Side-chain choices in an antibody against a TfoX C-terminal domain

The antibody covers a mostly helical surface of a bacterial TfoX C-terminal domain-containing protein. Exposed leucines run along the middle of this surface, with a tryptophan to one side, acidic residues at both ends and a lysine near the C-terminus. All structures and outcomes described here come from computation, and none has been measured in an experiment.

Target: MKPVNDLSQLRNLGAKSAEMLAKVGICTAQDLRQLGAVQAYLRVIESGSKPSLNLLWAIEGALTDRDWRDIAQDEALPLLLAVEDAQKPIS

Starting antibody Fv: VH: QITLKESGPTLVKPTQTLTLTCTFSGFSLSTTGAVVSWIRQPPGKALEWLALIAPIGYTANNPSLKSRLTVTKDTSKNQVVLTMTNMDPVDTATYYCAYFQTREDGDYWGQGTLVTVSS VL: DIQMTQSPSSLSTSVGDRVTITCRASQGISNKLAWYQQKPGKAPKLLIYEASNLQSGVASRFSGSGSGTDFTFTISSLQPEDVATYFCQQRYRNPFTFGQGTKLEIK

The predicted pose of the binder on its target:
Amino acid sequence: MKPVNDLSQLRNLGAKSAEMLAKVGICTAQDLRQLGAVQAYLRVIESGSKPSLNLLWAIEGALTDRDWRDIAQDEALPLLLAVEDAQKPIS
Amino acid sequence: QITLKESGPTLVKPTQTLTLTCTFSGFSLSTTGAVVSWIRQPPGKALEWLALIAPIGYTANNPSLKSRLTVTKDTSKNQVVLTMTNMDPVDTATYYCAYFQTREDGDYWGQGTLVTVSS
Amino acid sequence: DIQMTQSPSSLSTSVGDRVTITCRASQGISNKLAWYQQKPGKAPKLLIYEASNLQSGVASRFSGSGSGTDFTFTISSLQPEDVATYFCQQRYRNPFTFGQGTKLEIK
Repeated sequence: MKPVNDLSQLRNLGAKSAEMLAKVGICTAQDLRQLGAVQAYLRVIESGSKPSLNLLWAIEGALTDRDWRDIAQDEALPLLLAVEDAQKPIS
Repeated sequence: QITLKESGPTLVKPTQTLTLTCTFSGFSLSTTGAVVSWIRQPPGKALEWLALIAPIGYTANNPSLKSRLTVTKDTSKNQVVLTMTNMDPVDTATYYCAYFQTREDGDYWGQGTLVTVSS
Repeated sequence: DIQMTQSPSSLSTSVGDRVTITCRASQGISNKLAWYQQKPGKAPKLLIYEASNLQSGVASRFSGSGSGTDFTFTISSLQPEDVATYFCQQRYRNPFTFGQGTKLEIK
């Protein structure tokens, strides 16, 4: 009945993160897995929320069973490049 | 068209702090989400990635040099700045700044600046 | 750190020949591999990104393939202007390491 609480049980994610994701229709671990971290993060931004990059790291970590601090420290480059690419106009 | 140019001292003494500036033209650091890296190449040797700075003030440093490196940006001057403390002769290299991309537009690199560390 | 090992370290061959350079990562890097060309005194030039995507403005004789740990760079028909050092870079995990390079010369 409360799919938002399902996300809050994932590693790195708490009630606030789950609530931001739910506002954009991302309610379950499967929803999150199908979108991936980059697209989920961008939907939250596009909704008018102002998350930090910590949300991006937290989602990627949740999907890959890694601490968000390890993502932020070691594996950020491909995520940052993907976010920039997704924000460019389609041509 | 986007160009990058490194500027700063070409000779530093051991223990001194190096400050290098990367100046962008044809691109505004204030309006886009560019990922800017610093890379160095000792003469005749492999390239070494040093650090990057990204939107919202995110930075990451090469762990082997972590405490020696600081990367900042000044959007009003359209510049990215590298500071590297406690220079040693083994740090003699050509230093590049680069704007990394995943798109077909490719990376943009400065021409590089040789920094020699000696007494 | 993820080590990037290129083979061969140098290569001398003839105009028109097919050139193959390999890059092996010490652990999996997905497709997050770039190939660069560097001529003496110049900055590196990106040729291939994400293992197999040809950069715009780069000649079609250049190509790349592979994923995981084993990657291949090919020049289908060597031209005189291709004399350079070539190297790979993994863009997967900090520090974003480069291969040691392959120096390509013409006989």

Heavy- and light-chain residues carry the prefixes H: and L:, and residues without a prefix belong to the target. Numbering is sequential along each chain. Each step makes a substitution in the running best, which at first is the starting design.

Step 1 changes H:alanine 34 to leucine in CDR-H1, where the alanine only grazes Glu84. For this variant, we would expect binding on par with the running best's, and the alanine stays. Leucine also just brushes Glu84, so its extra carbons apparently find little to pack against.

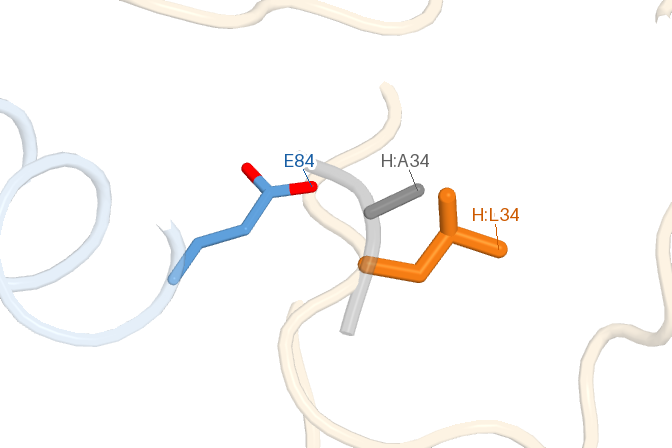
H:alanine 34 to leucine, with the old side chain in gray, the new one in orange and the target's Glu84 in blue. Only one of the repeated predictions is pictured each time, with dashes for its possible hydrogen bonds; the text follows the consensus of the predictions, so the two can differ.

Step 2 changes H:proline 55 to tyrosine in CDR-H2. The proline makes marginal contact with Leu53. Predicted binding improves, and the variant becomes the running best. The tyrosine rests against Leu53, while L:Arg93 stops packing against Glu75. The aromatic ring probably helps by covering nonpolar surface that the compact proline can hardly reach.

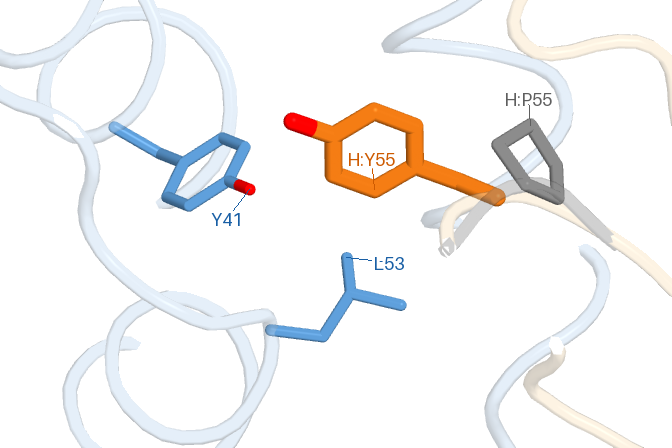
H:proline 55 to tyrosine, with the target's Tyr41 and Leu53.

Step 3 changes L:arginine 93 to tyrosine in CDR-L3. The arginine lies against Asp74 and forms salt bridges with Asp74 and Glu75. This variant is predicted to bind far less avidly than the running best and is set aside. Its placement on the target is too uncertain to assign new contacts, but the loss of a positive charge facing an acidic patch is a plausible cause.

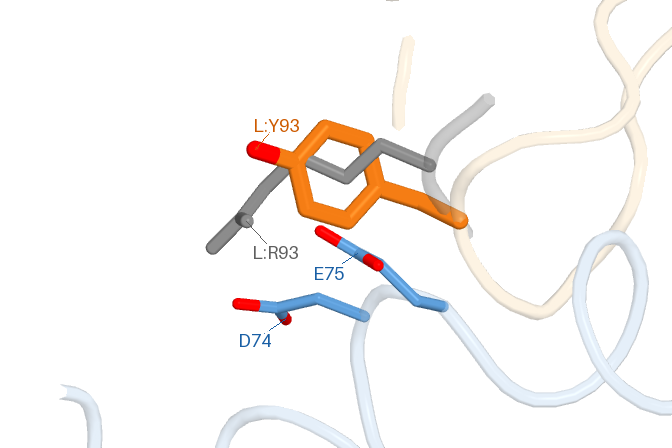
L:arginine 93 to tyrosine, with the target's Asp74 and Glu75.

Step 4 changes H:glutamate 104 to arginine in CDR-H3, where the glutamate scarcely reaches Ser91. Introducing arginine leaves predicted affinity about the same, so the glutamate remains. The arginine forms a salt bridge with Asp85 and a hydrogen bond to the backbone of Lys88, and L:Arg93 packs against Glu75 again. These additions bring no clear benefit, perhaps because polar groups at an interface's edge are served nearly as well by water.

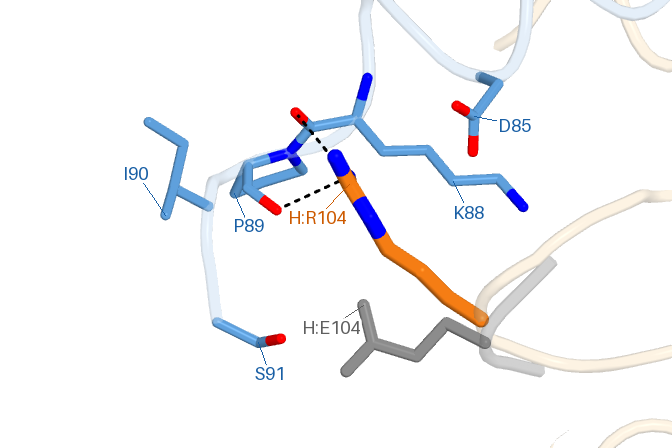
H:glutamate 104 to arginine, with the target's Asp85, Lys88 and Ser91.

Step 5 changes H:glutamine 101 to tyrosine in CDR-H3. The glutamine is hydrogen-bonded to Lys88. The prediction classes this substitution as affinity-reducing, and it is dropped. Tyrosine leans on Lys88 without that bond, which suggests that contact with a ring does not make up for the amide's polar interaction.

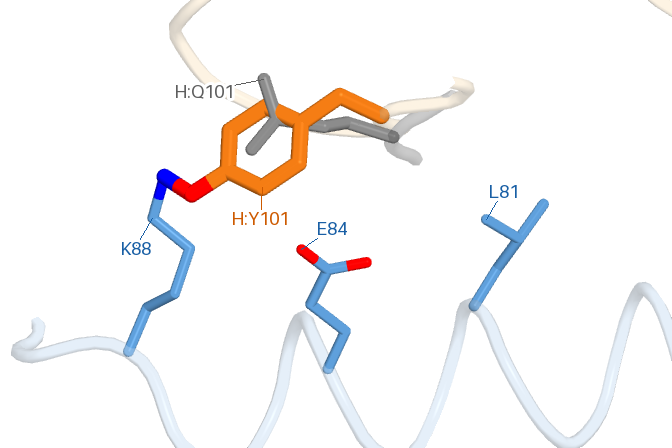
H:glutamine 101 to tyrosine, with the target's Leu81, Glu84 and Lys88.

Step 6 changes H:tyrosine 99 to phenylalanine in CDR-H3. The tyrosine packs against Glu84 and hydrogen-bonds to it. We would expect this variant to bind much more weakly than the running best, which keeps its tyrosine. No reliable structure of the complex emerges. Since the residues differ only by a hydroxyl, the bond to the carboxylate is the likeliest thing missed.

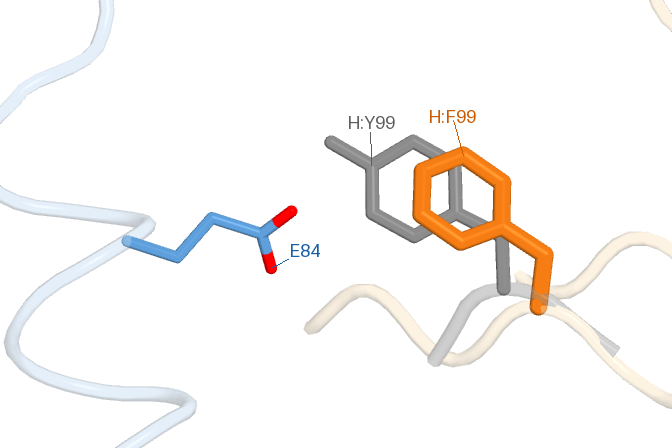
H:tyrosine 99 to phenylalanine, with the target's Glu84.

Step 7 changes H:tyrosine 58 to phenylalanine in CDR-H2. This tyrosine sits among Leu53, Trp57, Ala72, Ala76 and Leu80, and hydrogen-bonds to the backbone of Ala72. Computed binding is greatly improved, and the substitution is carried forward. Phenylalanine gives up the hydrogen bond and the contact with Leu80 but keeps the other packing. A shorter ring system may fit this largely nonpolar pocket more comfortably, with no hydroxyl to strip of water. The same chemical change can thus have opposite effects beside a carboxylate and among hydrophobic residues.

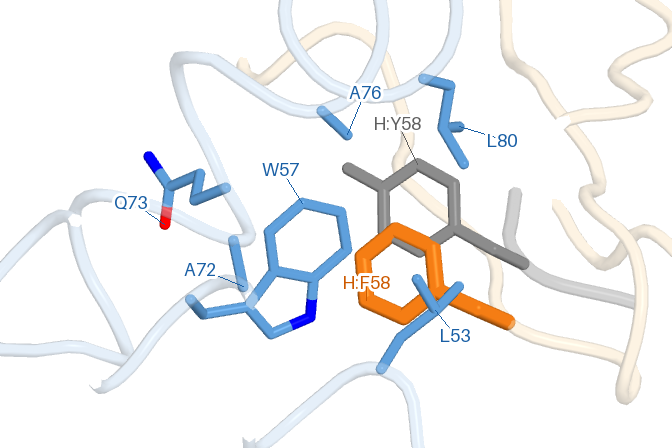
H:tyrosine 58 to phenylalanine, with the target's Leu53, Trp57, Ala72, Ala76 and Leu80.

Step 8 changes H:aspartate 105 to glycine in CDR-H3. The aspartate forms a salt bridge with Lys88 but also lies near the like-charged Glu84. In the model, the variant binds less avidly than the running best, and it is not kept. Glycine makes no lasting contact, the backbone of H:Thr102 loses its hydrogen bond to Lys88, and L:Arg91 leaves Leu77. The salt bridge, and perhaps a firmer loop, seems to outweigh any repulsion from Glu84.

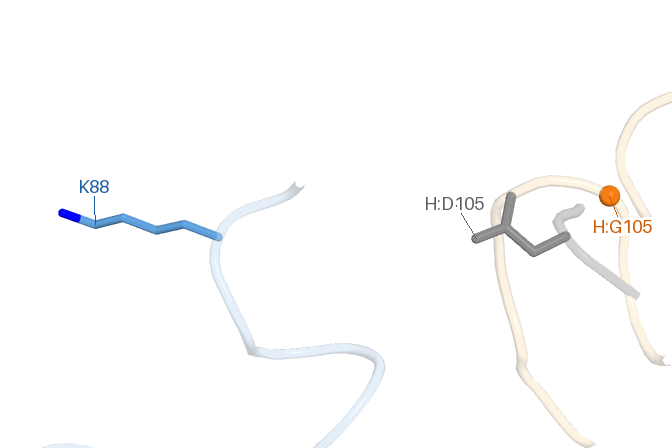
H:aspartate 105 to glycine, with the target's Lys88.

Step 9 changes H:arginine 103 to glycine in CDR-H3. The arginine packs along Asp85 and Lys88, forms a salt bridge with Asp85, and hydrogen-bonds to the backbones of Asp85 and Pro89. Introducing glycine sharply lowers predicted affinity, so the arginine stays. Only a faint contact with Lys88 survives at this position. L:Arg91 gains contact with Leu81, but H:Val35 leaves Leu77, H:Thr102 leaves Asp85, and H:Asp105 loses its salt bridge. The arginine probably both grips the target and steadies its neighbors.

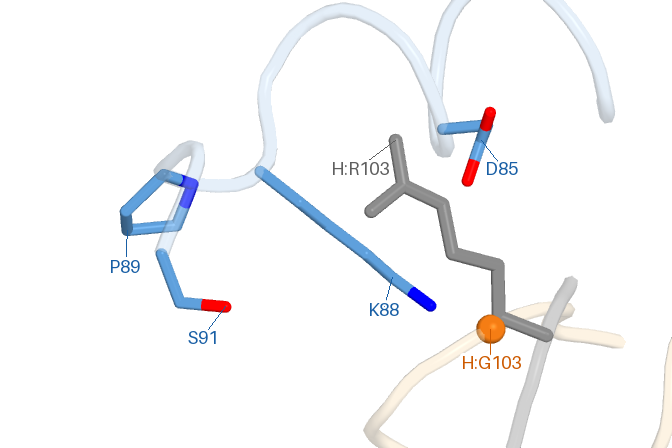
H:arginine 103 to glycine, with the target's Asp85, Lys88 and Pro89.

Step 10 changes H:isoleucine 56 to aspartate in CDR-H2, where the isoleucine only skims Pro51. The substitution is predicted to be affinity-enhancing and joins the running best. Aspartate packs against Leu53 and hydrogen-bonds to its backbone, while H:Asp105 gains packing against Lys88. The likely benefit is that an underused hydrophobic group gives way to a short acceptor that can pair with a backbone amide.

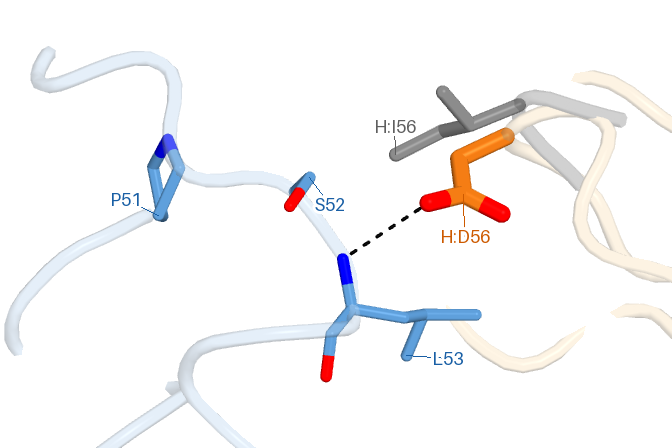
H:isoleucine 56 to aspartate, with the target's Pro51, Ser52 and Leu53.

Step 11 changes H:phenylalanine 58 to histidine. The phenylalanine contacts Leu53, Trp57, Ala72 and Ala76. We would expect binding comparable to the running best's, and phenylalanine is retained. Histidine keeps Trp57 and Ala72 and hydrogen-bonds to the Ala72 backbone, but loses Leu53 and Ala76. Elsewhere, H:Leu52 picks up Ala76 and H:Asp105 stops packing against Lys88. With this small ring, the polar bond may offset the reduced packing.

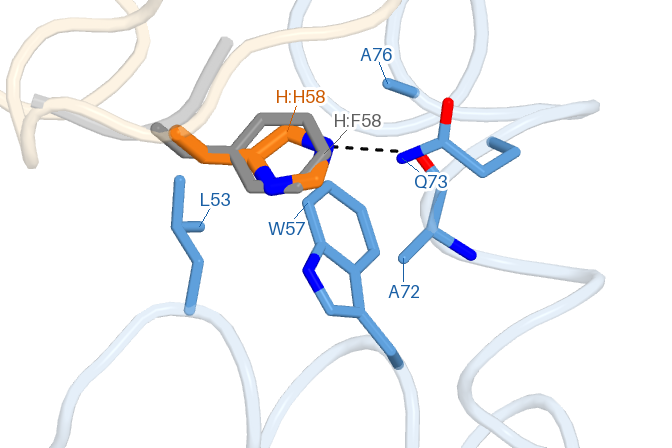
H:phenylalanine 58 to histidine, with the target's Leu53, Trp57, Ala72 and Ala76.

Step 12 changes H:alanine 54 to tryptophan in CDR-H2. The alanine's methyl group rests on Leu80. Predicted binding is greatly reduced, and the variant is discarded. Tryptophan touches Leu53, Leu80 and Val83, and H:Phe58 now reaches Leu80. However, H:Thr32 loses its packing and backbone hydrogen bond with Gln87, and H:Val35 leaves Leu77. The bulky indole probably makes its own contacts at the price of displacing CDR-H1.

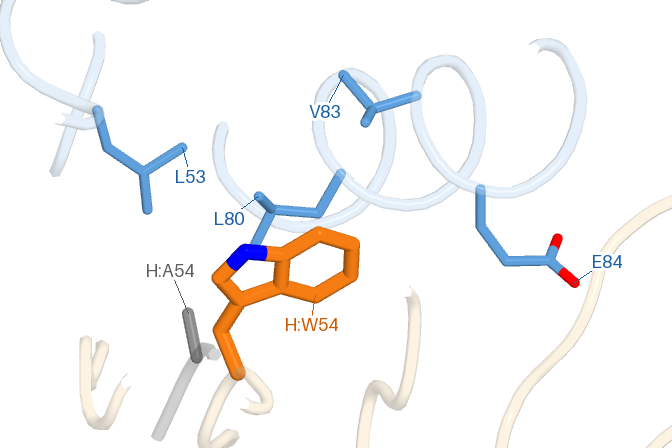
H:alanine 54 to tryptophan, with the target's Leu53, Leu80 and Val83.

Step 13 changes H:leucine 52 to arginine in CDR-H2, where the leucine packs against Leu77. This variant is expected to bind far less avidly than the running best, so the leucine remains. The complex cannot be modelled with confidence, leaving the new contacts unknown. Burying a long, charged side chain against the target's leucines would plausibly be costly.

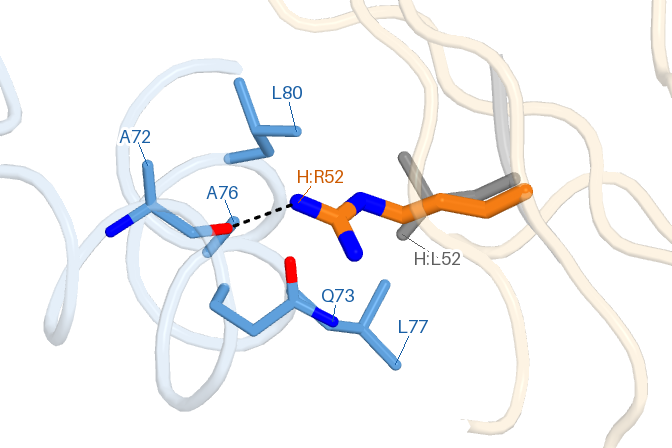
H:leucine 52 to arginine, with the target's Ala76, Leu77 and Leu80.

Step 14 changes H:arginine 103 to tryptophan. As before, the arginine pairs with Asp85, lies along Lys88 and bonds to the target's backbone. Introducing tryptophan lowers computed affinity by a wide margin, and the arginine is kept. The indole packs only against Lys88. H:Tyr99 gains a hydrogen bond to Glu84, but H:Thr102 loses its backbone bond to Glu84 and its contact with Asp85, and H:Asp105 no longer packs against Lys88. Taken with the glycine result, this suggests that the position needs arginine's charge and hydrogen-bond donors, which bulk cannot replace.

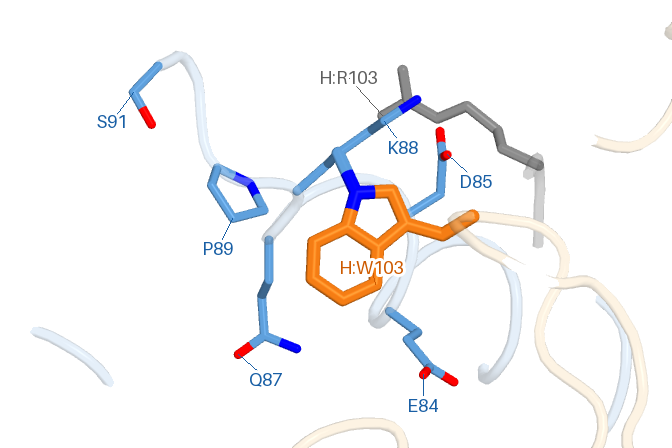
H:arginine 103 to tryptophan, with the target's Glu84, Asp85, Lys88 and Pro89.

Step 15 changes H:phenylalanine 58 to tryptophan, replacing the ring held by Leu53, Trp57, Ala72 and Ala76. The prediction classes this as strongly affinity-reducing, and it is not adopted. Tryptophan keeps those contacts except Ala76, and H:Arg103 loses its hydrogen bond to the Asp85 backbone. A size limit would fit the whole series here, since phenylalanine and histidine fare alike while the larger tyrosine and tryptophan fall well below phenylalanine.

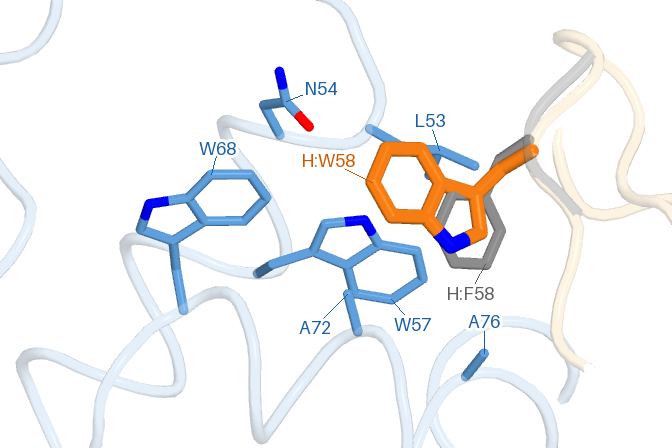
H:phenylalanine 58 to tryptophan, with the target's Leu53, Trp57, Ala72 and Ala76.

The best design overall combines H:proline 55 to tyrosine, H:isoleucine 56 to aspartate and H:tyrosine 58 to phenylalanine, all in CDR-H2. It is predicted to bind far better than the starting design, and its interface is modelled with confidence.

Final design: VH: QITLKESGPTLVKPTQTLTLTCTFSGFSLSTTGAVVSWIRQPPGKALEWLALIAYDGFTANNPSLKSRLTVTKDTSKNQVVLTMTNMDPVDTATYYCAYFQTREDGDYWGQGTLVTVSS VL: DIQMTQSPSSLSTSVGDRVTITCRASQGISNKLAWYQQKPGKAPKLLIYEASNLQSGVASRFSGSGSGTDFTFTISSLQPEDVATYFCQQRYRNPFTFGQGTKLEIK

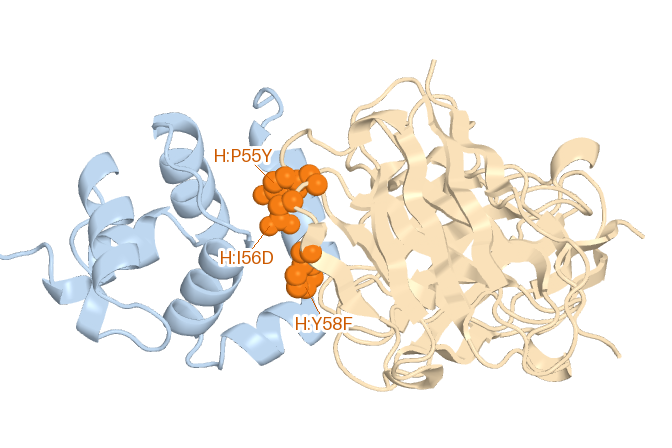
The final complex, with the target in pale blue, the antibody in pale orange and the side chains that differ from the start as orange spheres.

For this target, the predictions favor a closely fitted nonpolar center with polar contacts around it. The center takes a hydrophobic H:Leu52 against Leu77, a small H:Ala54 against Leu80, and a compact ring such as H:Phe58 beside Trp57. Leu53 is well served by aromatic packing from H:Tyr55, which also hydrogen-bonds to Tyr41 in the final design, and by a backbone hydrogen bond with H:Asp56.

Toward the target's C-terminus, the predictions favor a positive H:Arg103 for Asp85, a negative H:Asp105 for Lys88, and the amide of H:Gln101. They also favor keeping the hydroxyl of H:Tyr99 and, near Asp74, the charge of L:Arg93, although neither the former's hydrogen bond nor the latter's salt bridges appear in the final model. They count against charge in the hydrophobic center, tryptophan in place of H:Ala54 or H:Phe58, and removal of the CDR-H3 salt bridges. An added contact is not enough in itself, especially when it displaces contacts elsewhere.